Design review of a minibinder against an actinomycete GNAT acetyltransferase

The binder covered a surface made up of an exposed strand near the target's N-terminus, the face of an adjacent helix and a few nearby loops. The target was an acetyltransferase (GNAT) family protein from Actinomycetes, possibly a single domain of it. All structures were computed, and every verdict on binding is a prediction from a modeled interface, with nothing measured.

Target sequence: MNDDSPFEFSTDPTRIDGARVHELIAHTYWAKDRPRGVMDAAIAGSRPYGVYRRDTGEQVAFARVVTDGVTFAWLADVVVDPGLRGQGVGKLLIAGVVADIEPLGLRRTLLATADAHGLYEQFGWVPVTERYKWMERPGRGASTPVGAPASAPGGAT

Starting binder sequence: SNLKRITWRQAARLFASMIDSARRALPDLDSLVAFRYFEEDGEQYVEISIGDASLTFIVEDDN

The two are predicted to dock like this:
Amino acid sequence: MNDDSPFEFSTDPTRIDGARVHELIAHTYWAKDRPRGVMDAAIAGSRPYGVYRRDTGEQVAFARVVTDGVTFAWLADVVVDPGLRGQGVGKLLIAGVVADIEPLGLRRTLLATADAHGLYEQFGWVPVTERYKWMERPGRGASTPVGAPASAPGGAT
Amino acid sequence: SNLKRITWRQAARLFASMIDSARRALPDLDSLVAFRYFEEDGEQYVEISIGDASLTFIVEDDN
């Protein structure tokens, strides 16, 4: 196929290819051991997003947003096919996600990233400045390498 | 090309505006709104369309 074929962003959850998303996530160090069933449940519990090749329909990027729809959101599991990094696919994904959630009027949308701050900053994310107000309760039994829940198109975590 | 140049942030805002306008106009019209990306001759483009009508822009990073 021609590498110039368009990529298409979609909010349609029925287009999410669970097997393909699981394959994409396997390239990340923070989710490489995540079972398919866990990923399926995570998708079902969130607002999933994809970028697809227009000519073949192949899913090449994924993100999911966890939200109550009215107060806040968490952007998670951002991943782009490694063979397409450095192109505009990741930007299309994040631009589409922002466009979809903007009408919700949320107070804030949070994410964590190890190395993609520049990507998210161009869509309006800023580093949290009052970190002492944020706390975490560490999980049990699960151990992942250091890293956020999401990798950016131009970075890996 | 004579196409207007926009940033990725502006592209997101335009897509959101198109979706919102479609939803207000008719039920399910937003299903006809598409948001696409392609490259040609070293330039990056986005296309935002509704049905047969489309707008294409050269897209670039903020600063």

The 63-residue binder met this surface mainly with its first helix and second strand. Each variant was compared with the parent sequence, meaning the best design up to that point.

The first variant, p.Ala12Glu, changed a binder helix residue that rested against target Ala95. Predicted affinity fell sharply, and the model could not place the binder reliably. A long, charged side chain probably fitted poorly where a methyl group had met a nonpolar helix face.

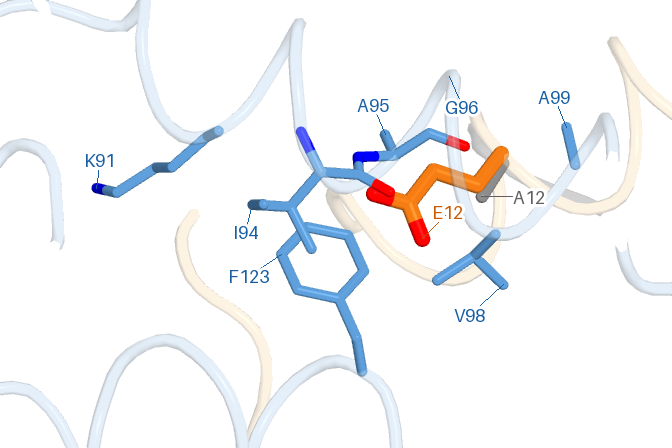
Binder p.Ala12Glu, overlaid on the parent pose near target Ala95, Val98 and Ala99, with the old side chain gray, the new one orange and target residues blue. Each close-up shows one of several predicted models, with close polar atoms joined by dashes; the text counts only contacts that most of the models share.

In p.Tyr37Phe + p.Glu39Asp, both substitutions lay on the binder's second strand. Tyr37 had paired its backbone with target Phe7, packed against Gly88 and Leu92, and hydrogen-bonded to the Gly88 backbone, while Glu39 only grazed Gln87 and Gly88. The pair was predicted to impair binding severely, leaving no dependable pose. Loss of the tyrosine hydroxyl was a plausible cause, although the shorter acid at 39 could not be excluded.

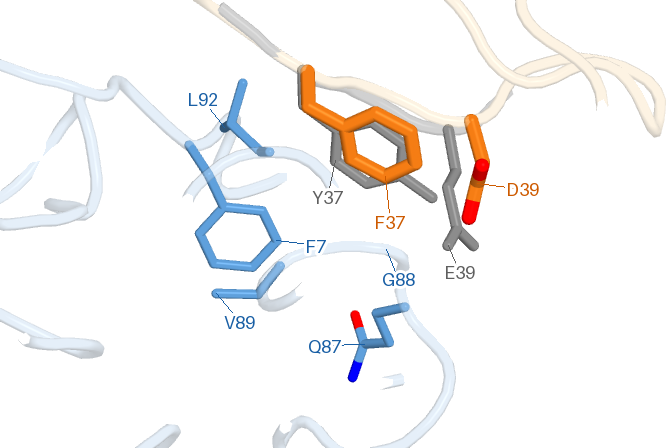
Binder p.Tyr37Phe + p.Glu39Asp beside target Phe7, Gln87, Gly88 and Leu92.

The variant p.Trp8Ser + p.Ala12Ile altered the binder helix where Trp8 lay against target Lys91, Leu92, Ala95 and Phe123, and Ala12 against Ala95. A large fall in predicted affinity followed, with the binding pose unresolved. Serine may have left a cavity and the branched isoleucine may have crowded the target helix, but their effects were not separated.

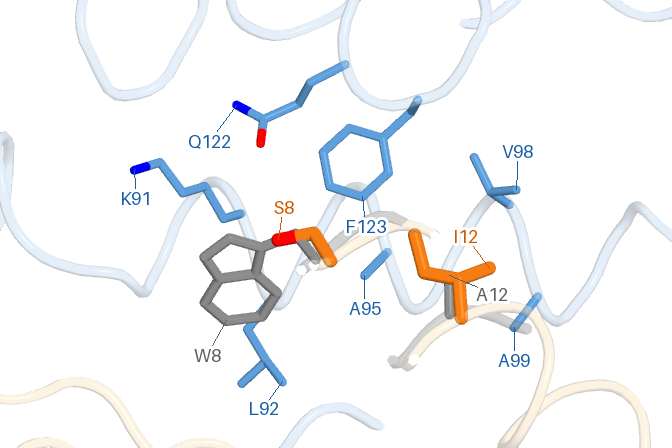
Binder p.Trp8Ser + p.Ala12Ile, overlaid on the parent pose near target Lys91, Leu92, Ala95 and Phe123.

On its own, p.Trp8Met replaced the same binder indole, which spanned the patch from target Lys91 to Phe123. It was predicted to impair binding greatly, and no trustworthy complex emerged. Methionine is hydrophobic but narrow and flexible, so the site seemed to need the breadth and rigidity of the ring system.

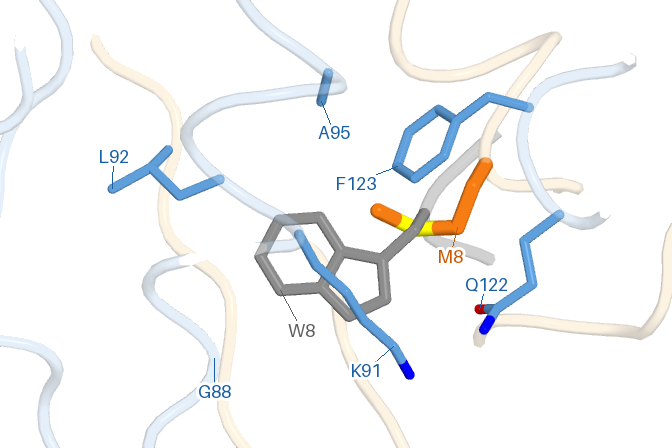
Binder p.Trp8Met among target Lys91, Leu92, Ala95 and Phe123.

Next came p.Arg36Trp, on the binder's second strand. Arg36 had formed a salt bridge with target Glu8 and also lay against the like-charged Arg54. Predicted affinity dropped steeply, and the binder's position became uncertain. The salt bridge was probably worth more than any repulsion from Arg54, and a bulky neutral ring could not replace it.

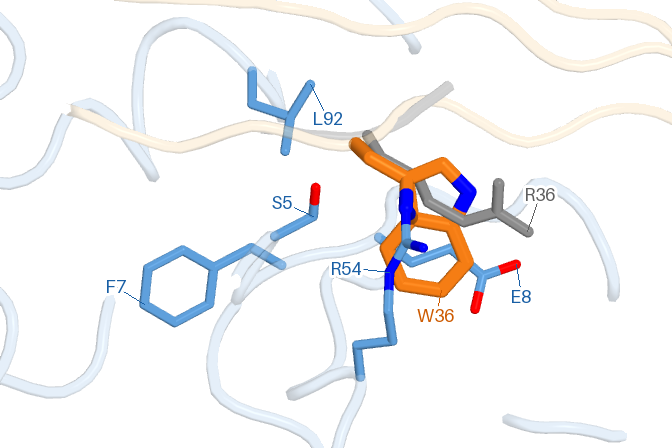
Binder p.Arg36Trp near target Glu8 and Arg54.

With p.Tyr37Leu, an aliphatic side chain replaced the binder tyrosine that touched target Phe7, Gly88 and Leu92. This was predicted to impair binding heavily, and the model settled on no convincing arrangement. As a single substitution it showed that Tyr37 itself mattered, presumably through its ring, its hydroxyl or both.

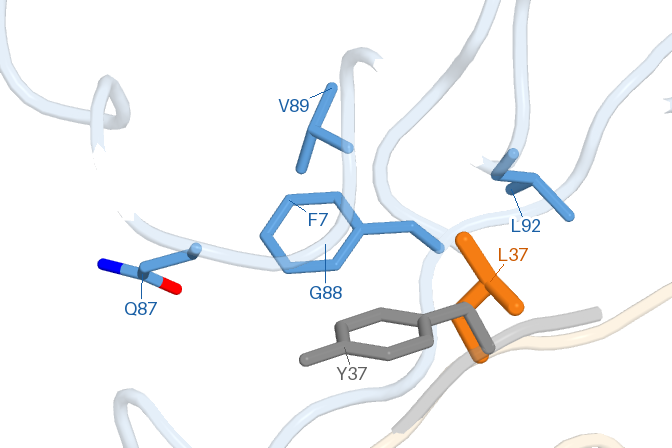
Binder p.Tyr37Leu, overlaid on the parent pose near target Phe7, Gly88 and Leu92.

The variant p.Arg9Gln + p.Arg36Ala removed two binder arginines. Arg9, on the helix, had brushed target Gln122, Phe123 and Gly124, while Arg36 held the salt bridge to Glu8. Predicted affinity fell a long way, again without a reliable pose. Losing that salt bridge would fit the earlier tryptophan result, though Gln9 may have contributed.

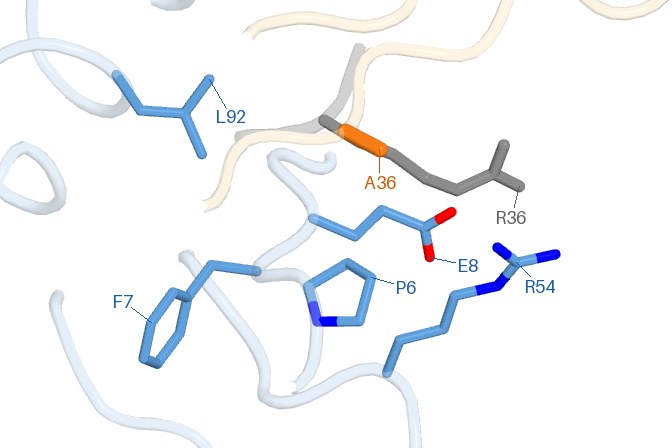
Binder p.Arg36Ala, overlaid on the parent pose near target Glu8 and Arg54.

In p.Phe15Trp + p.Tyr37Asn, one binder aromatic grew and another was removed. Phe15 had packed from the helix against target Phe9, Gly96 and Ala99, and Tyr37 against Gly88 and Leu92. The combination was predicted to impair binding drastically and could not be docked with confidence. The missing tyrosine could have been enough to explain this, so little was learned about tryptophan at 15.

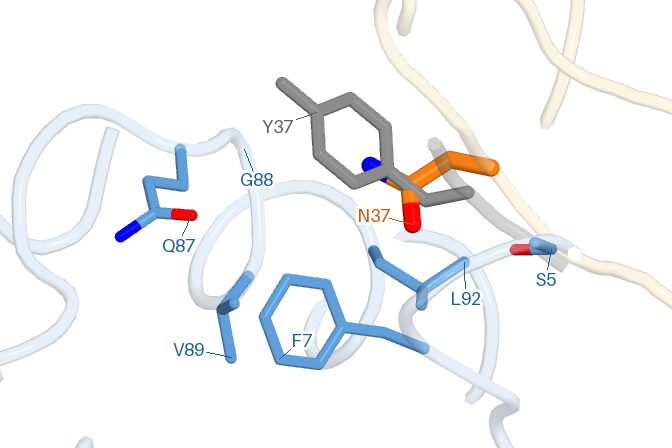
Binder p.Tyr37Asn near target Phe7, Gln87, Gly88 and Leu92.

The substitution p.Glu47Arg reversed a charge on the binder's third strand, where Glu47 had no lasting contact with the target. Predicted affinity rose, and this variant became the parent sequence. Arg47 formed a salt bridge with target Asp3 and a hydrogen bond to Ser5. Binder Arg36 also gained a salt bridge to Asp3, and Tyr37 now packed against Phe7. The target's N-terminal segment is rich in acids, so a positive side chain probably suited it better than another carboxylate.

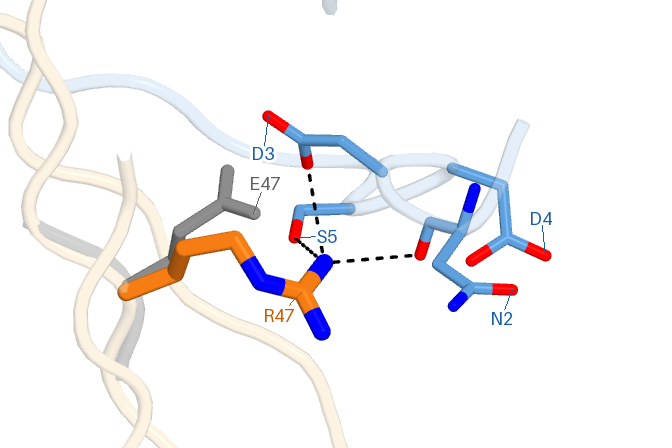
Binder p.Glu47Arg beside target Asn2, Asp3, Asp4 and Ser5.

On that parent, p.Ala16Met + p.Phe38Gln changed a binder helix residue touching target Ala99 and a strand residue lying against Ser5 and Pro6. The pair was predicted to impair binding. Met16 reached beyond Ala99 to Glu102 and Pro103, and Gln38 added target Met1 to its neighbors, but binder Arg47 lost its hydrogen bond to Ser5. The wider reach may not have offset that loss or the removal of an aromatic ring from against Pro6.

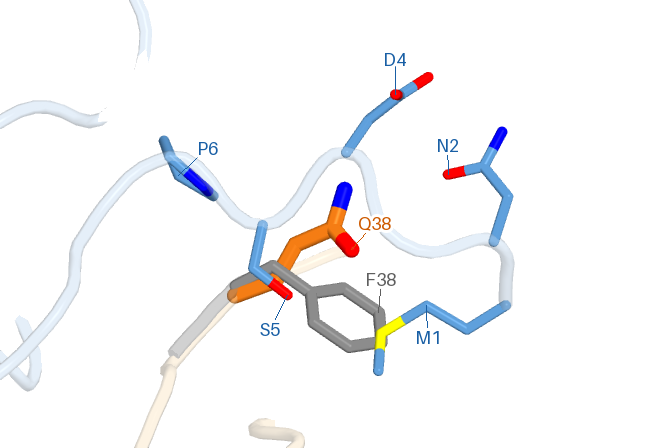
Binder p.Phe38Gln beside target Met1, Ser5 and Pro6.

The variant p.Phe35Leu shrank a binder strand residue that paired its backbone with target Phe9 and packed against Phe9, Leu92, Ala95 and Gly96. Predicted affinity fell. Leu35 kept the backbone bond and the packing with Phe9 and Leu92 but no longer reached Ala95 or Gly96, while binder Ala12 picked up Val98. In this parent, leucine apparently filled the space between target strand and helix less well.

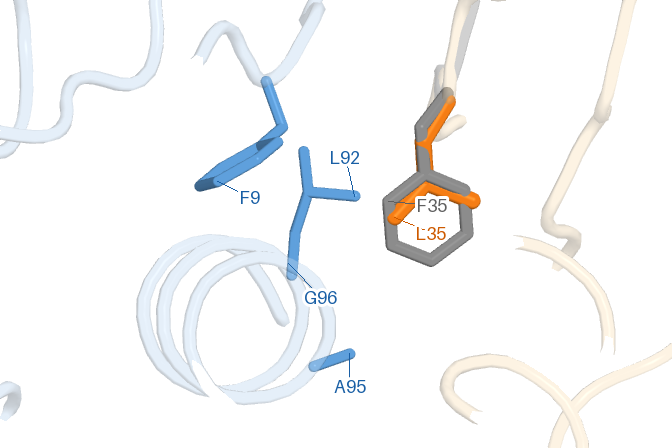
Binder p.Phe35Leu among target Phe9, Leu92, Ala95 and Gly96.

Both substitutions in p.Phe15Tyr + p.Ile19Arg sat on the binder helix, where Phe15 met target Phe9, Gly96 and Ala99 and Ile19 had no persistent partner. They were predicted to improve binding, and both were carried forward. Tyr15 preserved the ring's packing, while Arg19 made a salt bridge with target Asp100 and a hydrogen bond to Thr11, the latter absent from later models. The new charge pair was the likelier source of the gain, but neither substitution was tested alone.

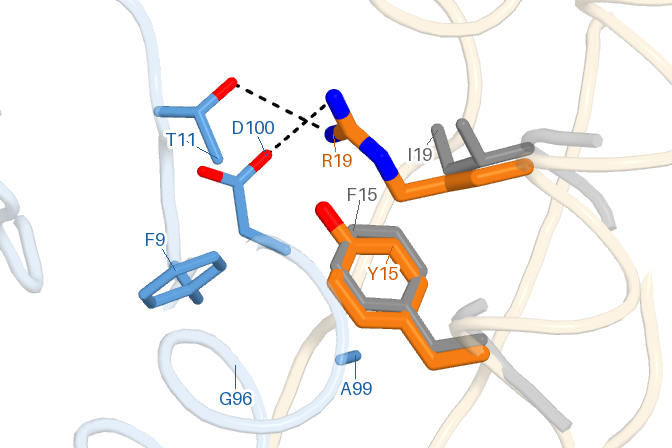
Binder p.Phe15Tyr + p.Ile19Arg near target Phe9, Thr11, Gly96, Ala99 and Asp100.

The variant p.Gln44Asp + p.Leu55Lys changed the binder's third and fourth strands. Gln44 had only skimmed target Gln87 and Gly88, and Leu55 had no regular target contact. Predicted affinity rose, and the pair joined the parent sequence. Neither new residue engaged the target steadily. Elsewhere, binder Arg9 settled against target Phe123 and Trp8 lost touch with Ala95. These contacts did not clearly explain the gain.

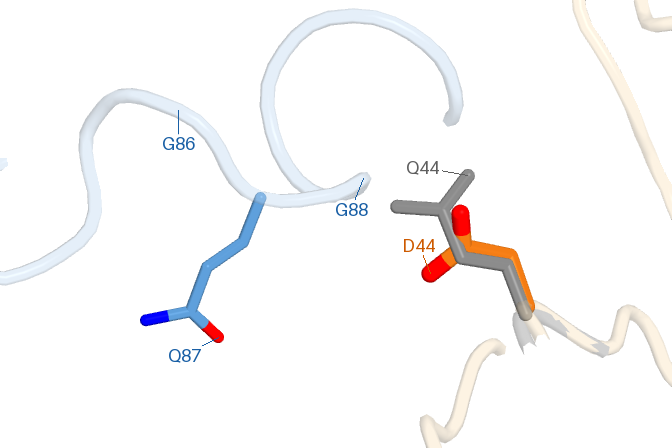
Binder p.Gln44Asp near target Gly86, Gln87 and Gly88.

In p.Phe35Leu + p.Phe38Thr, the binder's second strand gave up the ring lying between target Phe9 and the helix, along with the ring against Ser5 and Pro6. The variant was predicted to impair binding severely and yielded no credible pose. Removing both may have left too little packing to hold the strand in place, and as with Gln38, the replacement at 38 was polar and nonaromatic.

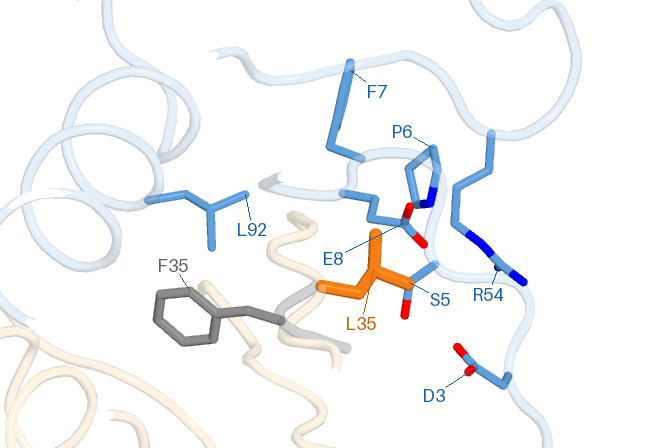
Binder p.Phe35Leu, overlaid on the parent pose, with target Pro6, Phe7, Glu8 and Leu92 among the residues drawn.

The variant p.Arg19Thr + p.Tyr37Asn replaced the binder's partner for target Asp100 and the tyrosine that met Phe7, Gly88 and Leu92. Predicted affinity fell sharply. Thr19 made no stable contact. Asn37 kept the backbone pairing and still touched Phe7 and Leu92, but it left Gly88 and bonded to the Gln87 backbone instead, while binder Arg36 gained contact with Phe7. The lost salt bridge and the lost ring could each have contributed.

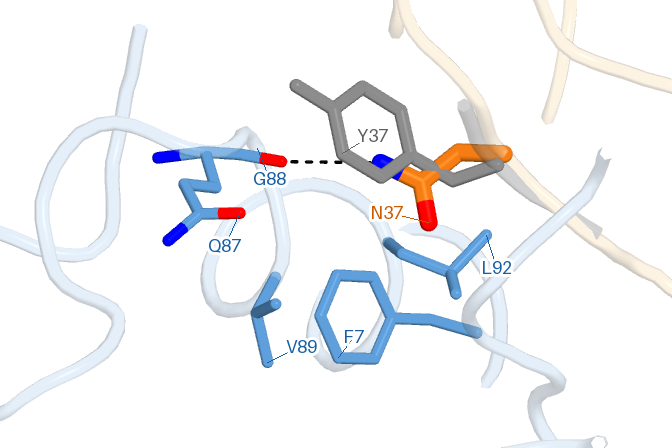
Binder p.Tyr37Asn beside target Phe7, Gln87, Gly88 and Leu92.

Near the binder's C-terminus, p.Asp62Glu lengthened a loop residue that rested on target Gln122. Predicted affinity was essentially unchanged, and the parent sequence was retained. Glu62 made only a glancing contact with Gln122, suggesting that close packing at this edge mattered little.

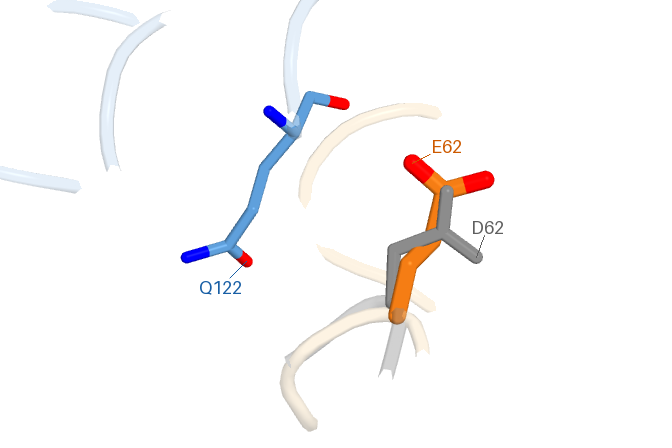
Binder p.Asp62Glu beside target Gln122.

The substitution p.Phe35Leu was then made alone on the current parent, whose Phe35 still touched target Phe9, Leu92, Ala95 and Gly96. This time predicted affinity held about level, and the substitution was not adopted. Leu35 again kept its backbone bond and packing with Phe9 and Leu92 while losing Ala95 and Gly96. The intervening substitutions may have cushioned that loss. The result also pointed to Thr38, alone or together with Leu35, as the cause of the steep fall for that pair.

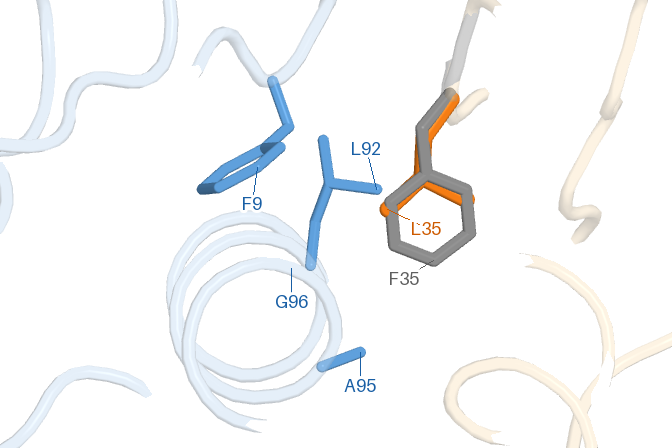
Binder p.Phe35Leu with target Phe9, Leu92, Ala95 and Gly96.

In p.Arg23Tyr + p.Phe35Met, the binder lost a helix arginine that just reached target Pro103 and the strand ring packed against Phe9, Leu92, Ala95 and Gly96. The pair was predicted to impair binding. Tyr23 found no steady partner, and Met35 kept every contact except Gly96. Since leucine had lost more packing in this parent at little predicted cost, the contacts alone did not account for the decline, which could have come from either substitution.

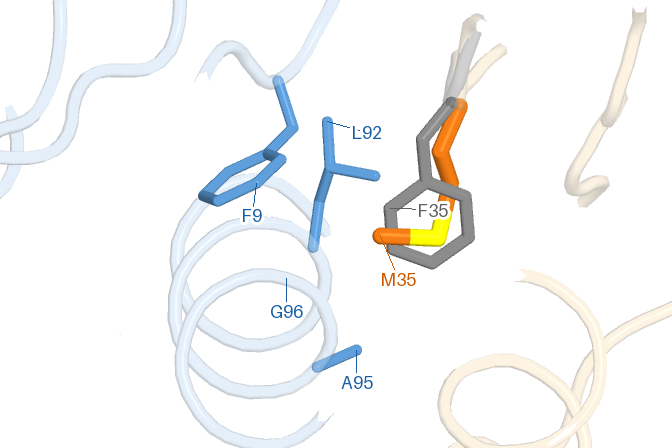
Binder p.Phe35Met among target Phe9, Leu92, Ala95 and Gly96.

The best design overall carried p.Phe15Tyr + p.Ile19Arg + p.Gln44Asp + p.Glu47Arg + p.Leu55Lys. It was predicted to bind far better than the starting design, and its interface was modeled with confidence.

Final binder sequence: SNLKRITWRQAARLYASMRDSARRALPDLDSLVAFRYFEEDGEDYVRISIGDASKTFIVEDDN

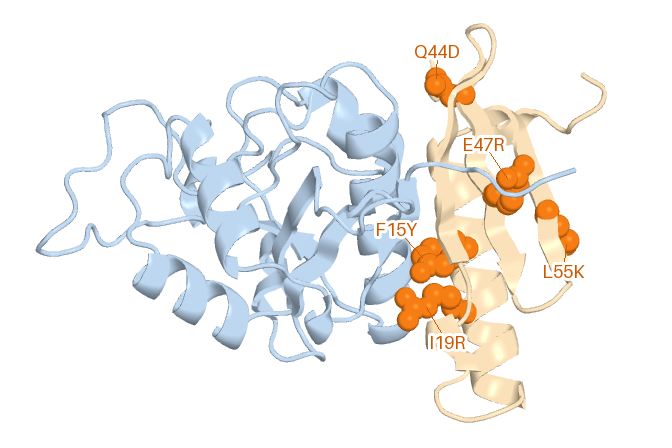
The whole final complex, with the target pale blue, the binder pale orange and the side chains that differ from the start as orange spheres.

The predictions favored a binder strand paired with target Phe7 and Phe9 through the backbone at positions 37 and 35, with aromatic side chains covering the area around target Leu92. Binder Trp8 and Tyr37 tolerated none of the replacements tried. Phenylalanine was the safest choice at 35 and 38, although leucine at 35 was tolerated in the final background. Facing target Ala95, Gly96 and Ala99, the favored binder helix had phenylalanine or tyrosine at 15 and small residues at 12 and 16, though only position 12 was tested alone.

Around that core, the models favored binder arginines facing target acids: Arg36 at Glu8 and Asp3, Arg47 at Asp3 and, less certainly, Arg19 at Asp100. Binder Asp61 paired with target Lys91 but was never varied, and position 62 accepted either acid. The changes to avoid, by these predictions, were shrinking the main aromatics, putting a long charged residue against Ala95, removing the arginine opposite Glu8 and presenting an acid at 47 to the target's acidic N-terminus.